# Recognizing a loop-rich surface on cytochrome c4

Loops pose a mixed chemical problem: they expose backbone groups that need hydrogen-bond partners beside nonpolar side chains that favor burial. This site on cytochrome c4, an electron carrier from Gammaproteobacteria, offered both, interspersed with charged residues. The binder was a helical protein of 64 residues.

Target sequence: MKRTIAWLSLFLLGTAWAGPSSEVAWTPETLRLVKGGDAVKGKELAAQCISCHGENGVASNPAWPSLAGQLPAYTFKQLRDYKTKHRQNPMMAGVAAGLSDQDMADLAAYYAGLPPPPAKAGAGAKDGEKLAVRGDNKRLIPACAACHGGHGEGKAVDMAALAGQNADYLKQTLRAFREGKRANDIYSRMRNIAKALSDKEIEALAAYYAGLTR

Starting binder: MEEEEEEIFKQIDEEAKELIKKYFEKGMDVNKIADEIWKKSGLSERFFAILFNYVFEEVEKIFS

Predicted complex (target, then binder):
């Protein structure tokens, strides 16, 4: 009898749930949807994306991401996360609200097939290489290349390509993870890494990846 | 620590490939597969990202 109240208190402590960081689940069904994207239909849909992301998927505004050559699962996930507001940006949420899952897969297929953005030489790029290639075991920072590829080409499923991406976008994204303003990384994989980075390290990593060729 | 990690990953690699395939073919989310493999591994949180990358790579091989 006297222990029933303690049981309810444990329940309340265990149920303070903020919801998942993303609603995208990488099941065989979702992966088939993404793999089956129609790049021809994606090109037609991309007409509404050009003003920000560039006609070739290369964004001229340094604060906005290039989409060219990006992993299709990554692009699909970001569009879906914008639509469900797991990634915050009012403009992209507005765009994504009008897209079906098939539209997102078609757009992802289109952009994945474009030539990746050219490398952008930047001051301090060499300063980021050691951290990107080797990480820092003392601070529990894995090598960025272990997940994002040895040439920033991206890796399995949704582990984003970074090579040639706009440095300002990369800096803003790393800062957003560090501050928790971007929190759509399942199990805090990027947030935990970004929390360990200094401002100088964020700038150096951004310059390094913007300067990579794939 | 590197030698200990490498030995643990060798054991996980052999059993994990079969388990990853089984879970994925049952329709399981790859993120949850990675969490299950990590829980079975007994590895500390510092290996979490590395193990997730390994599971995602194995699924890519199966799915492609």
């Amino acid at each position: 009898m006297k222990r029933t109240i303690a049981w309810l208190s444990l329940f309340l402590l265990g149920t303070a749930w903020a919801g998942p960081s993303s609603e995208v689940a990488w099941t065989p069904e979702t992966l088939r949807l993404v793999k089956g994207g129609d790049a021809v239909k994606g090109k037609e849909l991309a007409a509404q994306c050009i003003s920000c992301h560039g006609e070739n998927g290369v964004a001229s505004n340094p604060a906005w991401p290039s989409l060219a050559g990006q992993l299709p699962a990554y692009t699909f996930k970001q569009l879906r996360d914008y639509k469900t507001k797991h990634r915050q940006n009012p403009m992209m949420a507005g765009v994504a609200a009008g897209l079906s899952d098939q539209d997102m897969a078609d757009l992802a297929a289109y952009y994945a097939g474009l030539p990746p953005p050219p490398a952008k030489a930047g001051a301090g790029a060499k300063d980021g290489e050691k951290l990107a290639v080797r990480g820092d075991n003392k601070r529990l920072i894995p090598a960025c290349a272990a997940c994002h590829g040895g040439h920033g080409e991206g890796k399995a499923v949704d582990m984003a390509a970074l090579a040639g991406q706009n440095a300002d976008y990369l800096k803003q994204t790393l800062r957003a993870f560090r501050e928790g303003k971007r929190a759509n990384d399942i199990y805090s994989r990027m947030r935990n890494i970004a929390k360990a980075l200094s401002d100088k390290e964020i700038e150096a990593l951004a310059a390094y990846y913007a300067g990579l060729t794939r | 620590m590197e030698e200990e990690e490498e030995e643990i990953f060798k054991q996980i690699d052999e059993e994990a490939k079969e388990l990853i395939k089984k879970y994925f073919e049952k329709g399981m989310d790859v993120n949850k597969i990675a969490d299950e493999i990590w829980k079975k591994s007994g590895l500390s949180e510092r290996f979490f990202a590395i193990l997730f990358n390994y599971v995602f790579e194995e699924v890519e091989k199966i799915f492609s």

Every structure and outcome described here was computed, and none was tested experimentally.

Initially, the binder's second and third helices and their connecting loop lay against target residues Ala25 to Leu31, with the third helix also reaching Ile186 and Tyr187. The fourth helix ran past target Leu140, Ala146 and the Lys155 to Met159 loop. Each variant was built from and compared with the baseline, the best design up to that point. All substitutions were in the binder.

## 1. F24M and D35R

Incorporating F24M and D35R was predicted to reduce affinity. The ring of binder Phe24 had rested against target Pro28 and Leu31, which methionine only grazed. Arginine at position 35 met target Tyr187 as aspartate had. The looser fit at 24 was a plausible cause, although the substitutions were not tested separately.

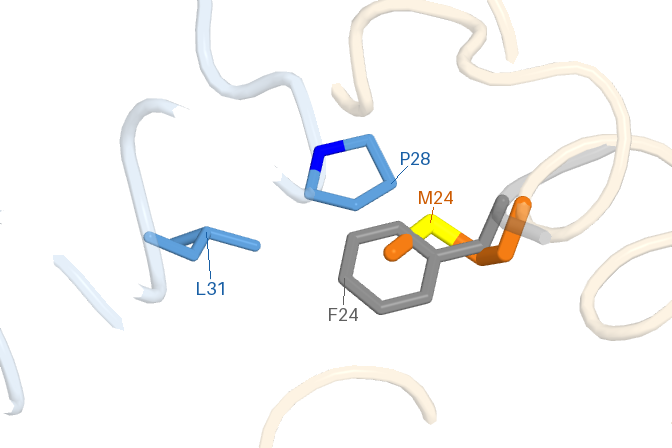
F24M beside target Pro28 and Leu31, with the old binder overlaid on the new pose, the old side chain gray, the new one orange and target residues blue. Only one of the repeated predictions is pictured each time, with dashes for its possible hydrogen bonds; the discussion ignores those that don't recur across predictions.

## 2. N53L and F56D

Once N53L and F56D were made, the modelled interaction was severely undermined. Leucine stayed against target Cys147 and Met159 but could not supply the hydrogen bond from binder Asn53 to the target's Ala146 backbone. Aspartate largely vacated the nonpolar surface that binder Phe56 had covered on target Trp26, Val157 and Met159. Either loss could have contributed.

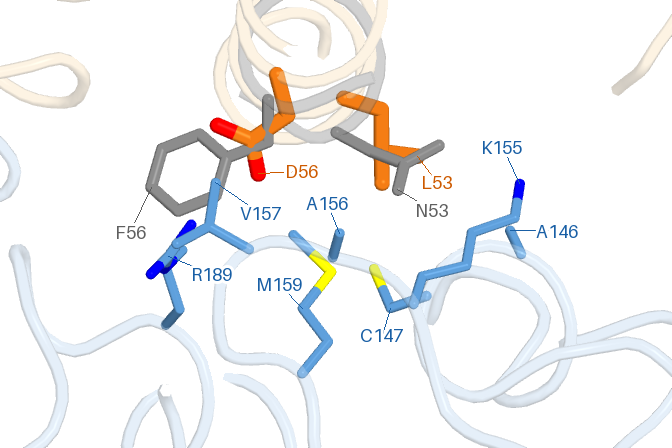
N53L and F56D near target Ala146, Cys147, Val157 and Met159.

## 3. F56D

The expectation for F56D alone was much weaker binding. Aspartate lost the ring's contacts with target Trp26 and Met159 and brought a negative charge close to target Asp158. Binder Glu60 also lost its hydrogen bond to the target's Val157 backbone. This substitution thus sufficed for a large penalty, probably through lost burial and charge repulsion.

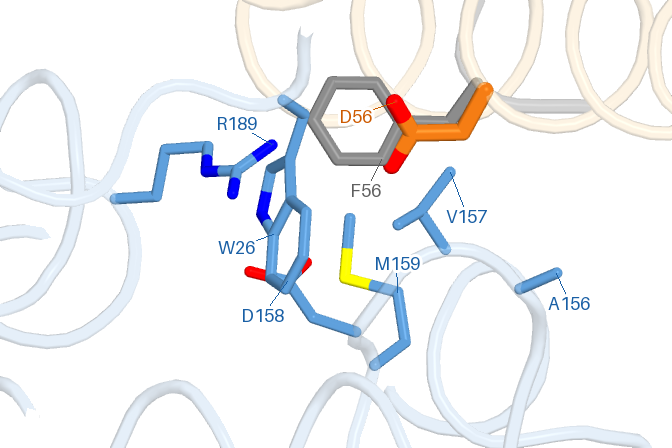
F56D among target Trp26, Val157, Asp158 and Met159.

## 4. V30A

With V30A in place, the target was predicted to be engaged better than by the baseline. Alanine gave up valine's side-chain contact with target Trp26 but kept the hydrogen bond between their backbones. Elsewhere, binder Phe24, Arg46 and Phe48 reached target Thr27, Asn137 and Arg189, respectively, while binder Asn53 lost its bond to target Ala146. The smaller residue may have let the binder settle more comfortably. This variant became the baseline.

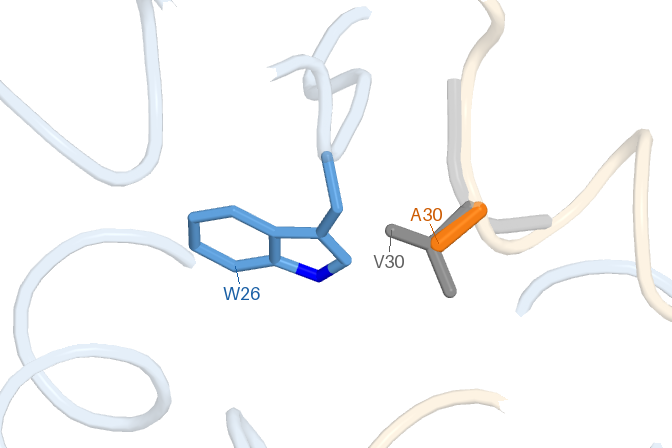
V30A beside target Trp26.

## 5. G27E and F52M

Incorporating G27E and F52M lowered the predicted affinity sharply, and the binder could no longer be placed reliably. Binder Gly27 had sat in a loop skimming target Thr27 and Pro28, while binder Phe52 had lain against target Tyr187 and Arg189. Losing glycine's backbone freedom, the aromatic face, or both could have been responsible.

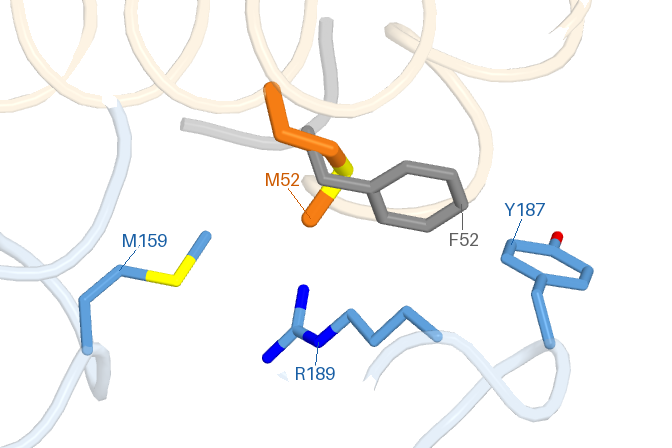
F52M with target Met159, Tyr187 and Arg189.

## 6. S44T

Once S44T was made, the computed interaction remained about as strong as the baseline's. Binder Ser44, in a loop, had no persistent target contact, and threonine only brushed target Leu140. The extra methyl group apparently buried too little to matter, and serine was retained.

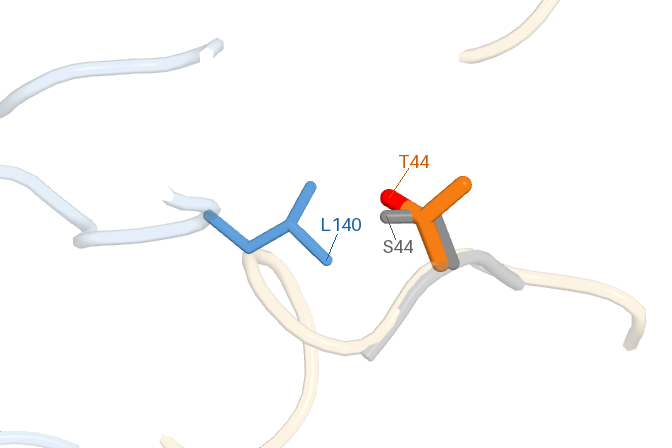
S44T near target Leu140, with the old binder overlaid on the new pose.

## 7. E45L

E45L was expected to leave binding essentially unchanged. Glutamate and leucine both made only glancing contact with target Leu140, suggesting a peripheral position. Binder Leu19 and Tyr23 picked up contacts with target Trp7 and Phe11 without evident benefit, and the baseline stood.

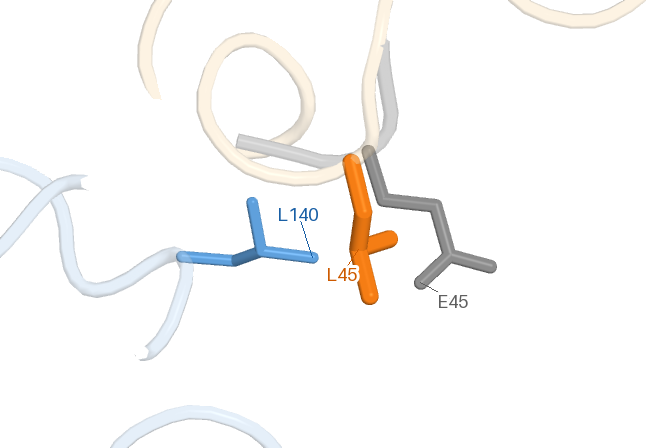
E45L near target Leu140, with the old binder overlaid on the new pose.

## 8. D35Y and R46L

With D35Y and R46L in place, the modelled engagement was better than the baseline's. Tyrosine kept position 35 against target Tyr187, now pairing one aromatic residue with another. Leucine surrendered the hydrogen bond from binder Arg46 to target Asn137, but stayed against Asn137 and Leu140 and extended the contact to target Ile141 and Pro142. This largely nonpolar patch plausibly suited leucine, although neither substitution could be credited alone. Both entered the baseline.

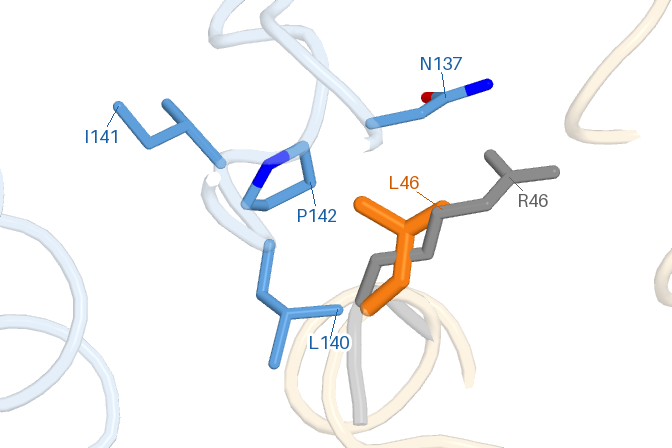
R46L against target Asn137, Leu140, Ile141 and Pro142.

## 9. F56I

Incorporating F56I was predicted to reduce affinity greatly. Isoleucine still met target Ala156 and Val157 but no longer reached Trp26 or Met159. The binder shifted, and its Leu46 parted from target Asn137, Ile141 and Pro142. Hydrophobicity alone seemed insufficient here without the reach of the ring.

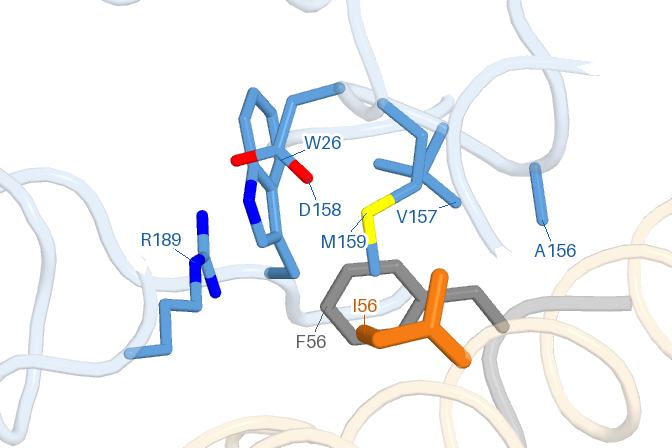
F56I among target Trp26, Ala156, Val157 and Met159.

## 10. D29W

Once D29W was made, the predicted interaction was badly undermined, with no dependable binding arrangement. Binder Asp29 had nestled against target Ala25 and hydrogen-bonded to the backbone of Trp26. A bulky indole probably could not reproduce that close polar fit.

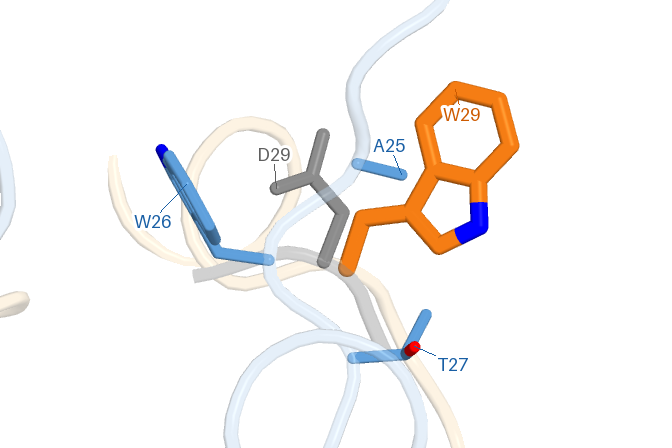
D29W with target Ala25, Trp26 and Thr27.

## 11. F24Q

The forecast for F24Q was far weaker binding, and the binder's placement became uncertain. Binder Phe24 had covered target Thr27, Pro28 and Leu31. Glutamine, like methionine earlier, was a flexible replacement for a flat ring, and its polar amide presumably suited this patch still less.

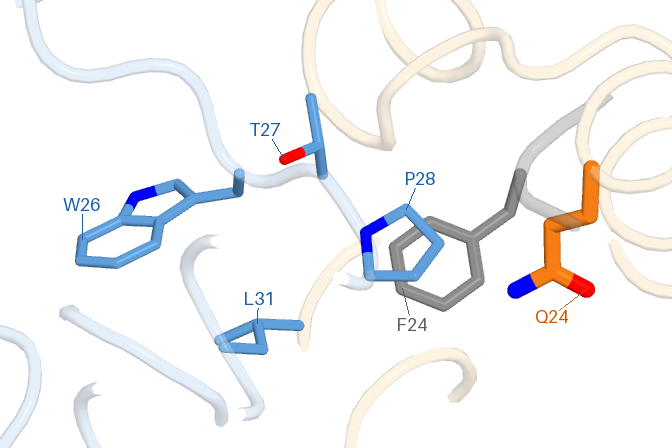
F24Q near target Thr27, Pro28 and Leu31, with the variant overlaid on the earlier design's pose.

## 12. E45L

With E45L in place, now alongside binder Tyr35 and Leu46, the target was predicted to be engaged about as well as by the baseline. Leucine grazed target Leu140, as glutamate had, and also Asn192. The position again appeared marginal, and glutamate remained.

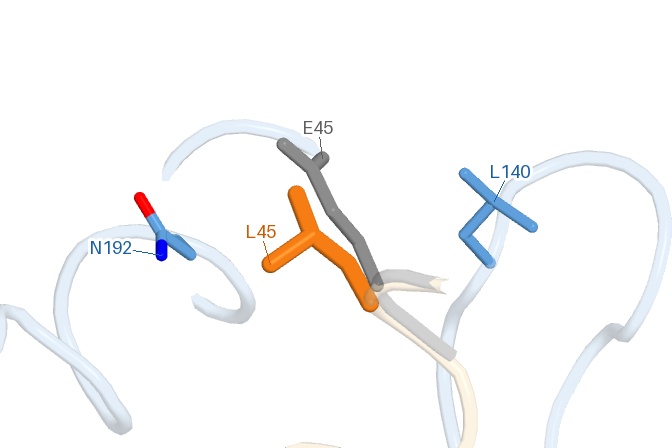
E45L near target Leu140 and Asn192, with the old binder overlaid on the new pose.

## 13. A49P and F56Y

Incorporating A49P and F56Y reduced the computed affinity. Proline pressed against target Arg189 and Ile193, which alanine had merely skirted. Tyrosine preserved phenylalanine's contacts, reached target Asp158 and hydrogen-bonded to Arg189. However, binder Asn31 lost its own bond to Arg189, and binder Leu46 left target Asn137 and Ile141. Proline may have strained the helix, or the hydroxyl may have displaced a useful partner.

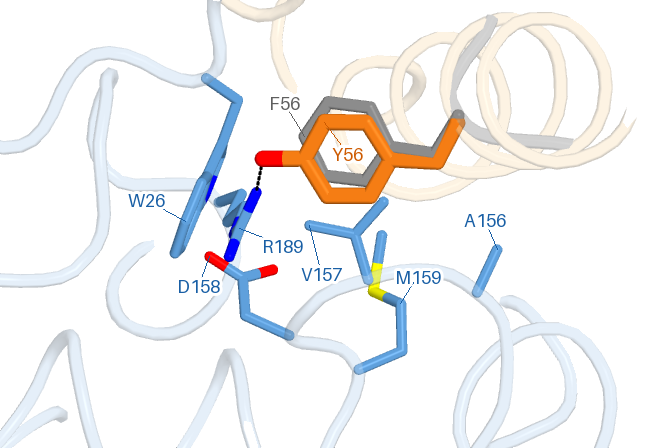
F56Y among target Trp26, Asp158, Met159 and Arg189, with the old binder overlaid on the new pose.

## 14. E60R

Once E60R was made, the modelled interaction weakened greatly. The carboxylate of binder Glu60 had accepted a hydrogen bond from the target's Val157 backbone. Arginine, a donor, lost that bond and kept only the contact with target Ala156. The binder shifted, loosening its Asn31 and Leu46 contacts, which suggested that glutamate helped hold it in register.

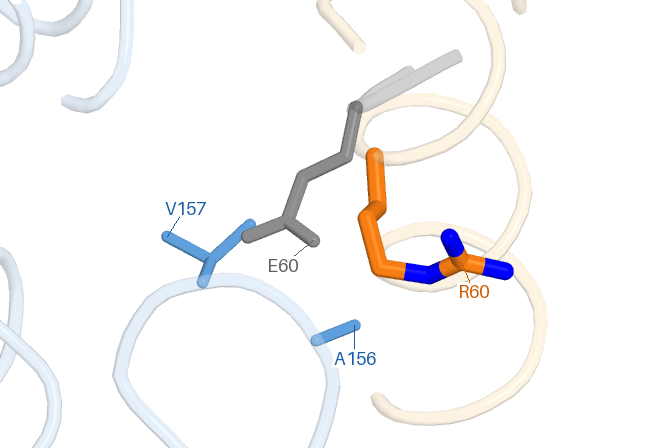
E60R beside target Ala156 and Val157.

## 15. F56Y and S64N

F56Y with S64N was expected to weaken binding. Neither residue at the binder's terminal position 64 contacted the target persistently. Tyrosine again bonded to target Arg189, the binder shifted, and the same Asn31 and Leu46 contacts disappeared. The recurrence without proline pointed toward the hydroxyl, though F56Y was never tested alone.

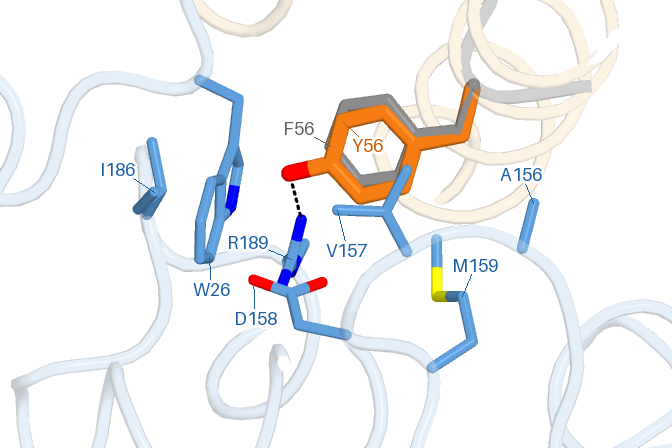
F56Y among target Trp26, Asp158, Met159 and Arg189, with the old binder overlaid on the new pose.

## 16. E60G

With E60G in place, predicted engagement was far worse than the baseline's. Glycine lost both the contact with target Ala156 and the bond to Val157, and binder Asn31 and Leu46 again lost partners. Glycine may also have destabilized the helix, but the defect it shared with arginine was the missing side-chain acceptor.

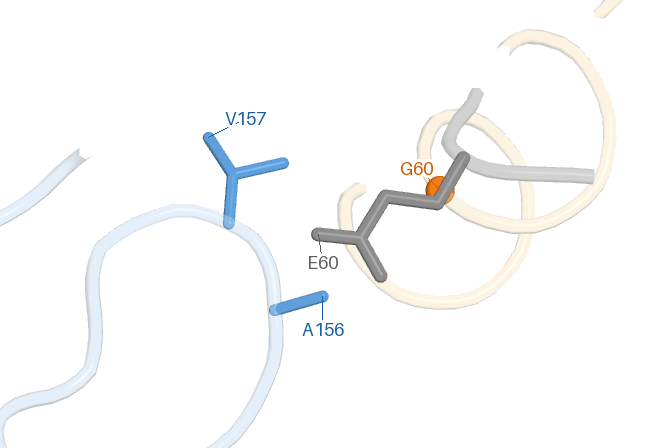
E60G beside target Ala156 and Val157.

## 17. F52Y

Incorporating F52Y was predicted to reduce affinity. The ring stayed against target Arg189 but exchanged Tyr187 for Met159 as the binder shifted. Binder Asn31 traded its bond to Arg189 for one to the target's Val24 backbone, and binder Leu46 lost target Asn137 and Ile141. The original seat apparently accommodated a hydroxyl poorly.

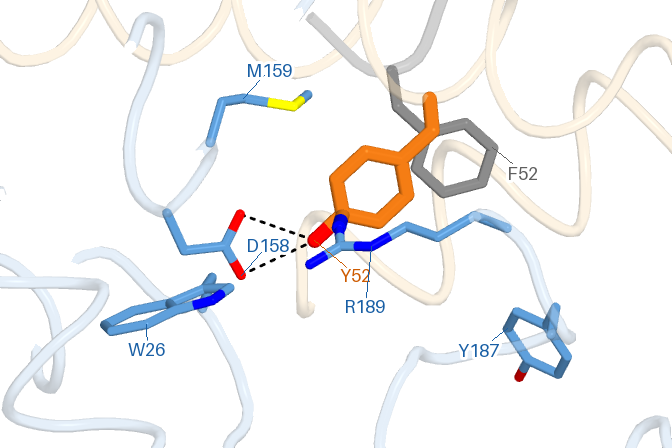
F52Y among target Met159, Tyr187 and Arg189.

## The resulting design

The best design was variant 8, carrying V30A, D35Y and R46L. It had a confidently modelled interface and was predicted to bind better than the starting binder.

Final binder: MEEEEEEIFKQIDEEAKELIKKYFEKGMDANKIAYEIWKKSGLSELFFAILFNYVFEEVEKIFS

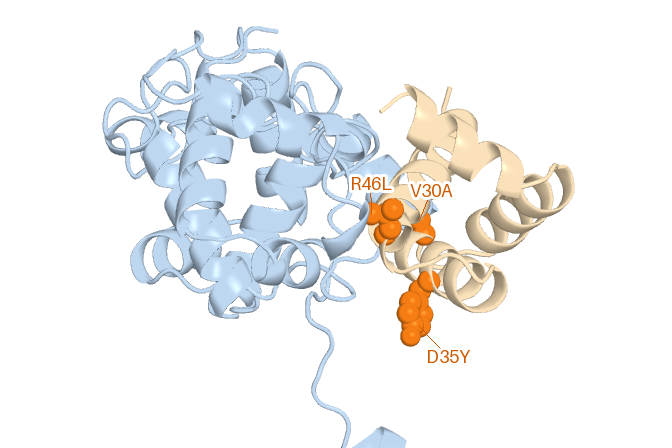
The final complex, with the target pale blue, the binder pale orange and the side chains that differed from the start as orange spheres.

## What the site favored

The predictions favored phenylalanine at binder positions 24, 52 and 56: over target Pro28 and Leu31, against Tyr187 and Arg189, and spanning Trp26 to Met159, respectively. Every variant that replaced one of these rings fared worse, even with tyrosine. They also favored carboxylates at binder positions 29 and 60, accepting hydrogen bonds from the target backbone at Trp26 and Val157.

Around these anchors, the preferred binder had a small residue at position 30 and, as a pair, tyrosine at 35 beside target Tyr187 and leucine at 46 against the Leu140 to Pro142 patch. Positions 44 and 45 tolerated the substitutions tried without gain. The changes to avoid were bulk at 29, loss of the acceptor at 60, negative charge near target Asp158, and new contacts made at the expense of the established fit.